User: The target is a bacterial DUF952 domain-containing protein.

Target sequence: MFHIAQAARFEAAGRSGIYEPELYPLEGFIHCSFIEQVVPVANRLFKGQRNLVLLEFECAQLEAPVKLENLEGGEGLFPHLYGVLPVSAISTVHEFDCDTHGEFSLPAALSR

Starting minibinder: NSLSASTLEQLIRVIRIMIRRARESGNPEENRRKLFLLLEYLSSFADESQREILEKIRREAEKYPMSRETLVRLFEQLIEIVERMLAAAQ

The predicted pose of the binder on its target:
């Protein structure tokens, strides 16, 4: 399971051991993605943004519940983590950069 | 203390979710609670004129019971404030 994070927020989590996005206090959950949802989400919501990382983690490492929800009214269900993300649950931190047109693609380690 | 353009874009996404939930007859008490959380968050970053608008919204939100239509309208006023913040930050 994946989450698109600001690099600075993830670096701060390295000191505390806990990751939460900036708006977590308002939402009460973390927006996550299955691998096939990552690029569509990135191009829809993060187009042209820099200083991002893609966090990879396993649901089995989490105590907080994950709910599949459609909160935005589009197609499909997205995993939402109703709690903070322990840094110990993150298996891989991928570099996540857009091209010169601001469009994202999967990191090479995740591409086929 | 101002919010970055990136954070303001994410905040607009958050408020759109709140508006959709308010329109689709989600739990009224939960939606009202989210409205107050949003008001408190924005108050930390608002300028003087924005604070006056936020206080008017807060006073209206404190009147109970609140209709679904009123709740949606208050969220729509808040997203307009954030959209103006984003325009100024670009």
């Amino acid at each position: 399971m994946f989450h698109i994070a600001q690099a600075a927020r993830f670096e701060a989590a390295g000191r505390s051991g806990i990751y939460e996005p900036e708006l977590y206090p308002l939402e009460g959950f973390i927006h996550c993605s299955f691998i096939e949802q990552v690029v569509p989400v990135a191009n829809r919501l993060f187009k042209g943004q820099r200083n991002l990382v893609l966090l990879e983690f396993e649901c089995a490492q989490l105590e907080a519940p994950v709910k599949l929800e459609n909160l935005e009214g589009g197609e499909g269900l997205f995993p939402h983590l109703y709690g903070v993300l322990p840094v110990s649950a993150i298996s891989t931190v991928h570099e996540f950069d857009c091209d010169t047109h601001g469009e994202f693609s999967l990191p090479a380690a995740l591409s086929r | 203390n101002s919010l970055s353009a990136s954070t303001l874009e994410q905040l607009i996404r958050v408020i759109r979710i709140m508006i959709r939930r308010a329109r689709e007859s989600g739990n009224p008490e939960e939606n009202r609670r989210k409205l107050f959380l949003l008001l408190e968050y924005l108050s930390s970053f608002a300028d003087e004129s924005q604070r006056e608008i936020l206080e008017k919204i807060r006073r209206e939100a404190e009147k109970y019971p609140m209709s679904r239509e009123t709740l949606v309208r208050l969220f729509e006023q808040l997203i307009e404030i954030v959209e103006r913040m984003l325009a100024a930050a670009q």

Reply: All structures and changes in binding described here are predictions, not measurements.

User: What does Arg21Lys/Leu37Trp do to the binder?

Reply: Arg21, on helix 1, forms a salt bridge with target Glu69, while Leu37, on helix 2, grazes target Pro25 and Leu26. The candidate ranks higher and becomes the template for further substitutions. Lys21 gives up the salt bridge and just reaches target Leu71, while Trp37 lies against target Leu23, Pro25 and Leu26. Binder Gln10 also gains a hydrogen bond to target Glu27. The broad ring may cover the nonpolar patch better, but neither substitution is tested alone.

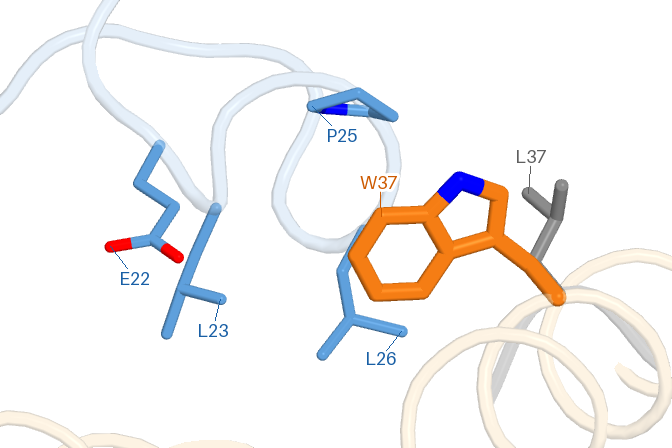
Leu37Trp near target Glu22, Leu23, Pro25 and Leu26, with the old binder laid onto the new pose, the old side chain gray, the new one orange and target residues blue. Dashes in these pictures mark polar contacts in a single prediction; the discussion ignores those that don't recur across predictions.

User: What about Arg13Gln?

Reply: In the template, Arg13 only brushes target Leu45 and Glu72. By the model, this candidate is far less likely to bind. Gln13 keeps just a faint contact with Glu72. Such light contacts hardly explain the drop, though arginine's positive charge may suit that acidic neighbor.

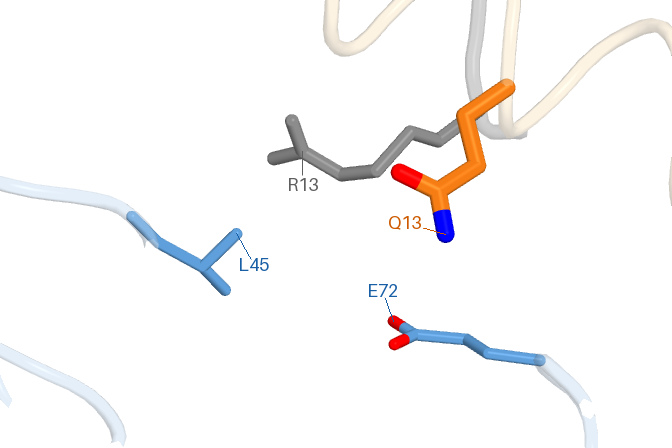
Arg13Gln beside target Leu45 and Glu72.

User: And Gln10Leu/Met18Phe?

Reply: Gln10 rests on target Leu23 and hydrogen-bonds to target Glu27, and Met18 meets target Leu26. The pair ranks lower. Leu10 and Phe18 keep the respective leucine contacts, but the hydrogen bond is gone. Losing the polar amide may be the cost, although the bulkier ring at 18 could contribute.

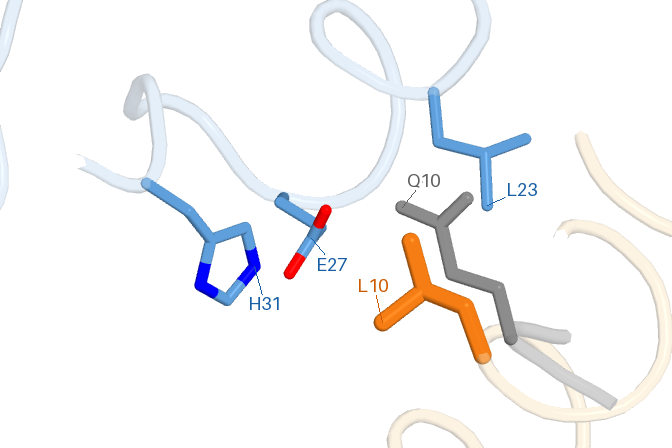
Gln10Leu with target Leu23, Glu27 and His31.

User: How does Arg13Ser/Leu38Trp fare?

Reply: Arg13 lightly touches target Leu45 and Glu72, and Leu38 sits against target Leu26. This candidate ranks far lower, and the model cannot place it reliably on the target. Serine lacks arginine's reach and charge, and tryptophan might crowd Leu26, so either could be responsible.

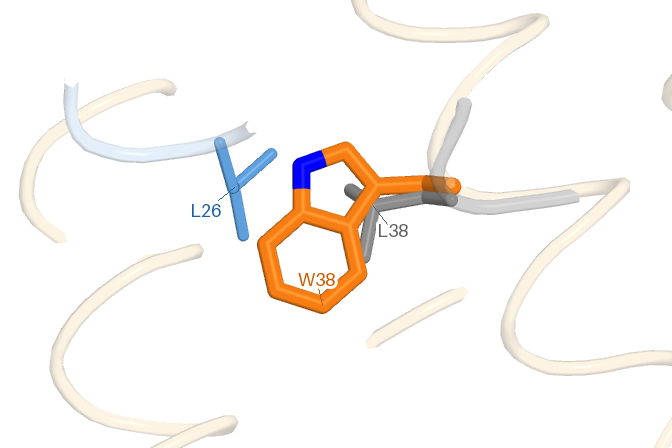
Leu38Trp near target Leu26, with the candidate laid onto the template's pose.

User: What happens with Met18Ser/Lys21Asp?

Reply: Met18 leans on target Leu26, and Lys21 skims target Leu71. Binding becomes much less likely by the model, with no dependable pose. Plausibly, serine removes nonpolar cover from Leu26, while aspartate brings negative charge toward the target loop carrying Glu69 and Glu72.

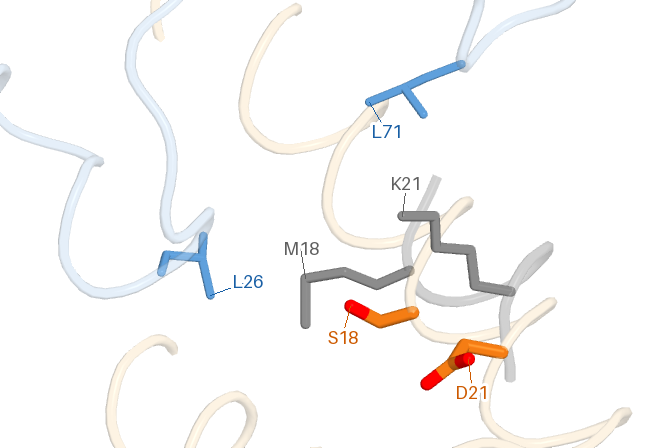
Met18Ser/Lys21Asp with target Leu26 and Leu71.

User: And Gln10Met/Lys34Pro?

Reply: Gln10 contacts target Leu23 and Glu27, and Lys34 lies along target Leu26. The candidate ranks below the template. Met10 meets target Phe46 instead, Pro34 still touches Leu26, and binder Ser6 loses its hydrogen bond to target Gln49. Lost hydrogen bonds may matter, as may proline's tendency to disrupt a helix.

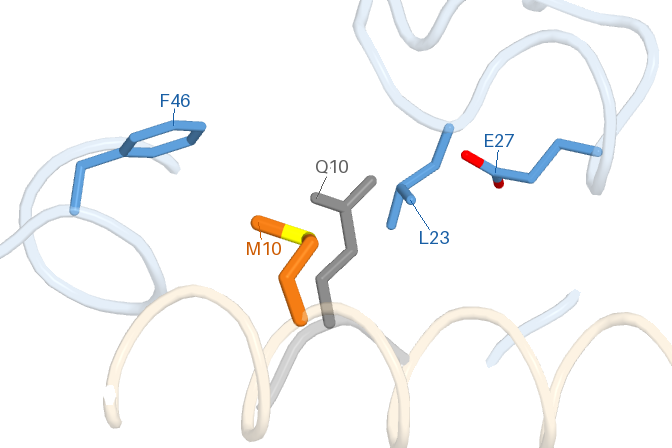
Gln10Met among target Leu23, Glu27 and Phe46.

User: What comes of Arg13Trp/Ile17Leu?

Reply: Arg13 grazes target Leu45 and Glu72, while Ile17 rests on target Leu71. The ranking falls sharply. Neither new side chain holds a stable contact with the target, which suggests that nonpolar bulk alone is not enough here. Their separate effects are unknown.

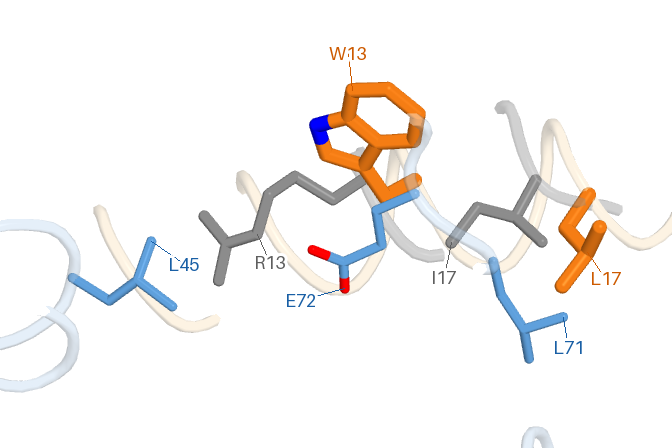
Arg13Trp/Ile17Leu near target Leu45, Leu71 and Glu72.

User: How about Met18Leu/Trp37Leu?

Reply: Met18 touches target Leu26, and Trp37 covers target Leu23, Pro25 and Leu26. The ranking is essentially unchanged, and the template stays. Both new leucines make only glancing contacts, but binder Arg13, Val14 and Ile17 settle against target Leu45, Leu23 and Phe29, respectively. These gains may offset the losses, so tryptophan does not appear indispensable.

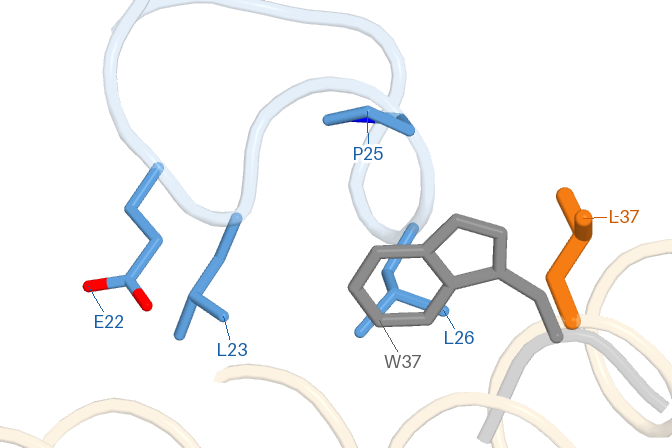
Trp37Leu with target Glu22, Leu23, Pro25 and Leu26.

User: And Lys21Met/Trp37Ile?

Reply: Lys21 just reaches target Leu71, and Trp37 spans target Leu23, Pro25 and Leu26. The model finds this candidate far less likely to bind. Met21 has no lasting contact, Ile37 keeps only Leu26, and binder Gln10 loses its hydrogen bond to target Glu27. Since leucine at 37 is tolerated in the previous candidate, the cause may be isoleucine's branched shape or the lost charge at 21.

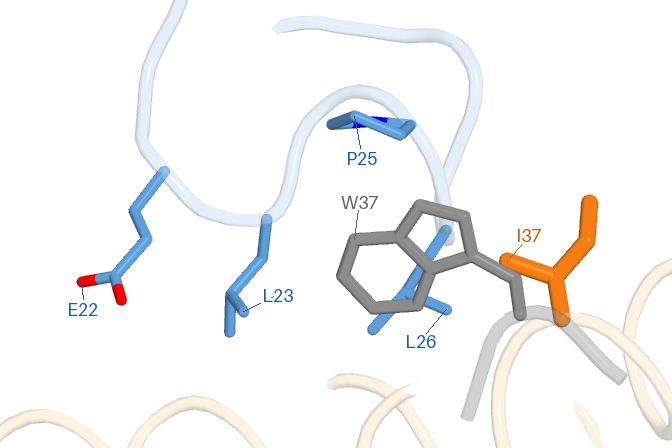
Trp37Ile with target Glu22, Leu23, Pro25 and Leu26.

User: What does Ser6Arg do?

Reply: Ser6 hydrogen-bonds to target Gln49. With arginine there, the design ranks lower. Arg6 lies against target Phe46 and Gln49 without that bond, so a short, well-placed hydroxyl seems worth more than extra contact surface.

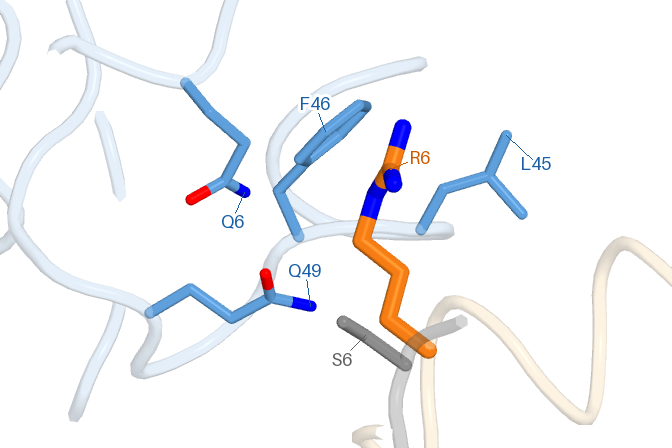
Ser6Arg near target Gln6, Leu45, Phe46 and Gln49.

User: And Arg13Ile?

Reply: Arg13 sits at the edge of target Leu45 and Glu72. The candidate is less likely to bind, by the model. Ile13 does press against Glu72, but a hydrocarbon cannot complement a carboxylate, which probably makes it a poorer partner than arginine.

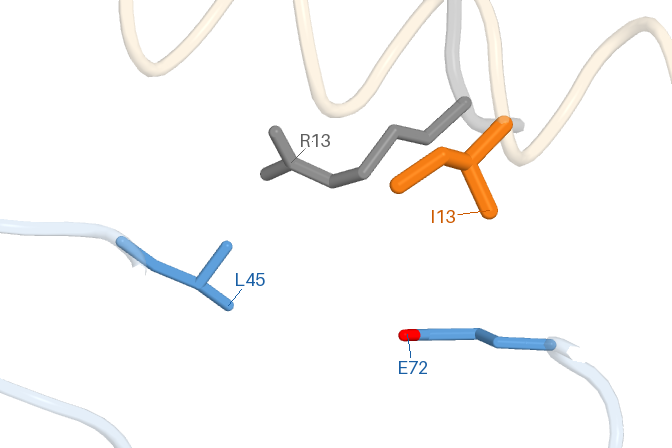
Arg13Ile beside target Leu45 and Glu72.

User: How does Gln10Met/Leu11Phe do?

Reply: Both original residues touch target Leu23, and Gln10 also hydrogen-bonds to target Glu27. This pair ranks far lower and yields no trustworthy pose. Removing the amide while enlarging its neighbor may spoil the fit around Leu23, though there are no contacts to confirm it.

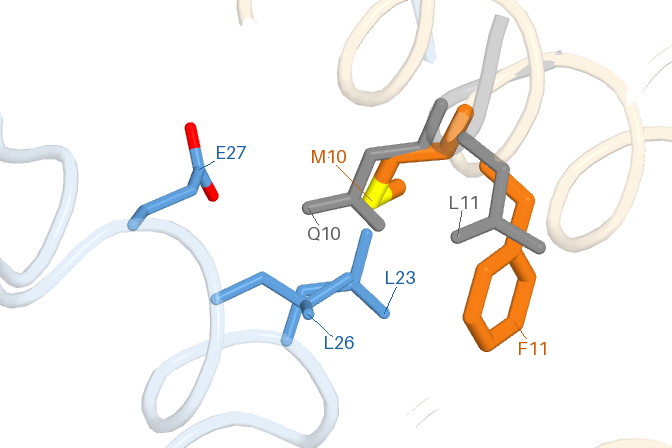
Gln10Met/Leu11Phe with target Leu23, Leu26 and Glu27.

User: What about Glu9Arg?

Reply: Glu9 has no stable contact with the target in the template. By the model, the candidate is more likely to bind, and it becomes the template. Arg9 rests on target Leu45, and binder Ser6 and Gln10 both gain contact with target Phe46, as Gln10 leaves target Leu23 and Glu27. Arginine's long hydrocarbon stem probably helps seat the helix on this nonpolar patch, and the hydrogen bond to Glu27 appears dispensable.

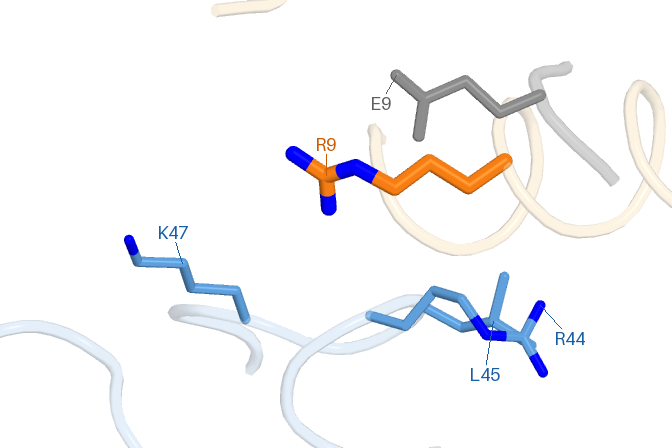
Glu9Arg near target Arg44, Leu45 and Lys47.

User: And Ser4Met/Leu11Phe?

Reply: Ser4, in a loop, brushes target Gln49, and Leu11 sits on target Leu23. The candidate ranks far below the template. Met4 finds no steady partner, Phe11 keeps Leu23, and binder Ser6 shifts from packing against target Phe46 and Gln49 to bonding with the backbone of target Leu45. Both candidates carrying Phe11 fall steeply, hinting that the ring is too bulky, but neither isolates it.

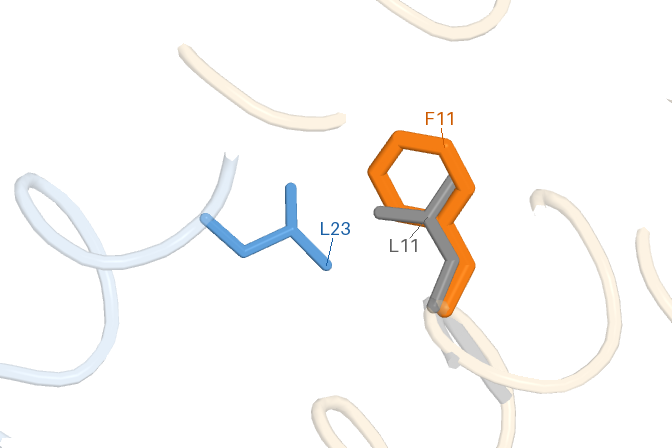
Leu11Phe beside target Leu23.

User: What happens with Val14Ala/Met18Leu?

Reply: Val14 contacts target Leu26 and Glu27, and Met18 also meets Leu26. This candidate ranks higher and is the new template. Ala14 touches only Glu27, Leu18 holds Leu26, and binder Tyr41 gains contact with target Glu22, although binder Arg20 lets go of target Asn70 and Gly73. Small, helix-favoring alanine may let the helix sit more comfortably, but the credit belongs to the pair.

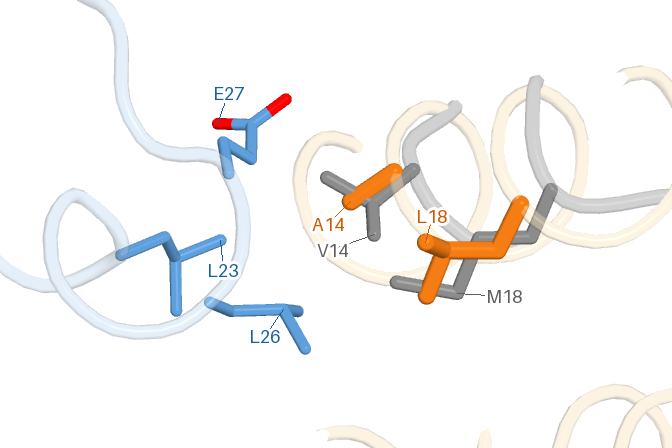
Val14Ala/Met18Leu with target Leu23, Leu26 and Glu27.

User: How about Ile17Leu/Lys34Leu?

Reply: Ile17 lies against target Leu71 and Glu72, and Lys34 against target Leu26. The model rates binding as less likely. Both leucines keep those partners, yet binder Lys21 loses target Leu71, and binder Trp37 loses target Leu23. A subtle shift in fit, or the loss of a positive charge near an acidic surface, could account for it.

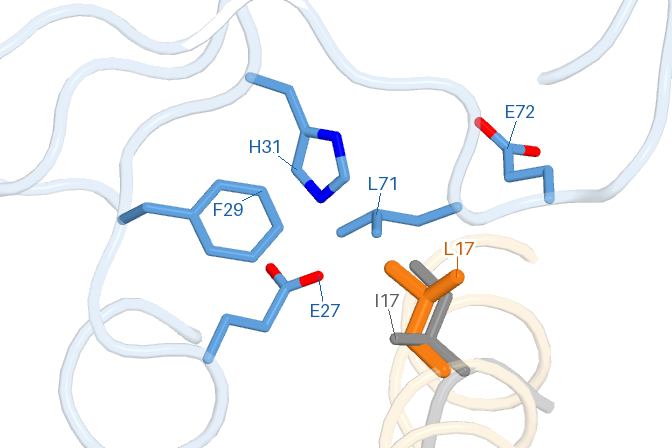
Ile17Leu among target Glu27, Phe29, His31, Leu71 and Glu72.

User: And Arg9Ala/Ala14Glu?

Reply: Arg9 rests on target Leu45, and Ala14 on target Glu27. The result is a much lower ranking. Ala9 makes no steady contact, and binder Ser6 and Gln10 come away from target Phe46. Glu14 touches target Leu26 and Glu27, placing its negative charge close to target Glu27 and Glu72. Repulsion and lost packing probably both contribute.

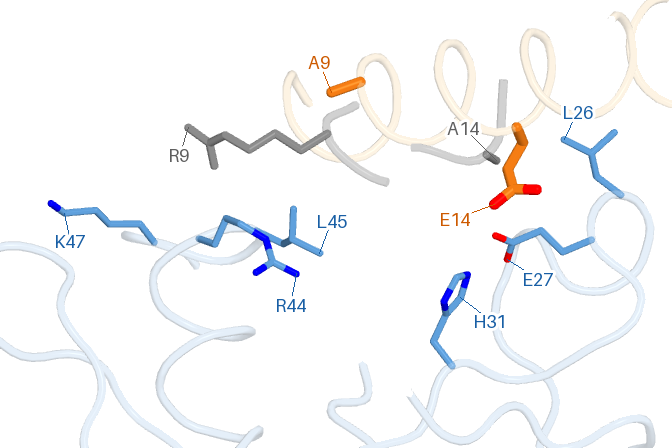
Arg9Ala/Ala14Glu with target Leu26, Glu27, His31, Arg44, Leu45 and Lys47.

User: What does Leu11Ile do?

Reply: Leu11 sits against target Leu23. The candidate is about as likely to bind, by the model, so the template is kept. Ile11 makes the same contact, though binder Leu18 slips off target Leu26. The site seems to accept either aliphatic side chain of this size.

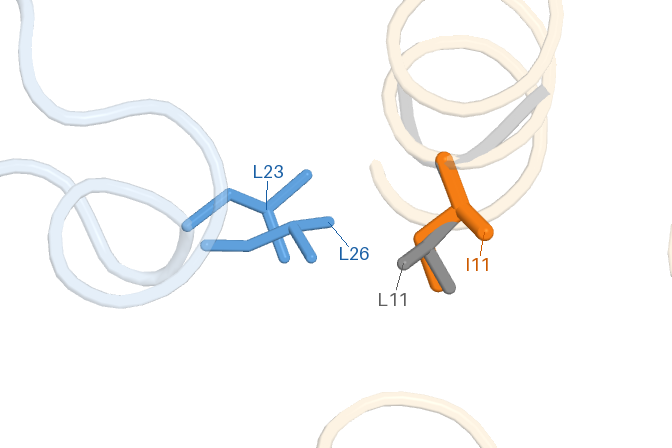
Leu11Ile near target Leu23 and Leu26.

User: Which design is best overall?

Reply: It carries Glu9Arg/Val14Ala/Met18Leu/Arg21Lys/Leu37Trp, ranks far higher than the start and has a confidently predicted interface.

Its sequence: NSLSASTLRQLIRAIRILIRKARESGNPEENRRKLFWLLEYLSSFADESQREILEKIRREAEKYPMSRETLVRLFEQLIEIVERMLAAAQ

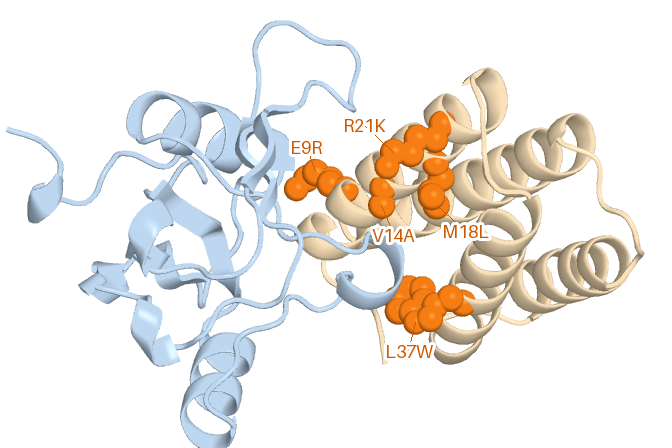
The whole final complex, with the target pale blue, the binder pale orange and side chains that differ from the start as orange spheres.

User: What does this target want from a binder?

Reply: The predictions favor an interface carried mainly by helix 1. At one end, they prefer a small hydrogen-bonding Ser6 for target Gln49, a long Arg9 over target Leu45, and polar Gln10 by target Phe46. Binder Arg13, which finally hydrogen-bonds to target His31 and touches target Leu45 and Glu72, outranks every replacement tried. Further along, they favor small Ala14 against target Glu27, with Ile17 and Lys21 at target Leu71.

The target's patch of Leu23, Pro25 and Leu26 is best matched by nonpolar surface: leucine or isoleucine at binder position 11, Leu18 and, from helix 2, Trp37, Leu38, Tyr41 and the stem of Lys34.

The predictions argue against replacing binder Arg13 or putting arginine at 6. Less certainly, because these come from paired substitutions, they disfavor acidic residues at 14 and 21, nonpolar ones at 10, phenylalanine at 11, leucine at 17 and proline at 34.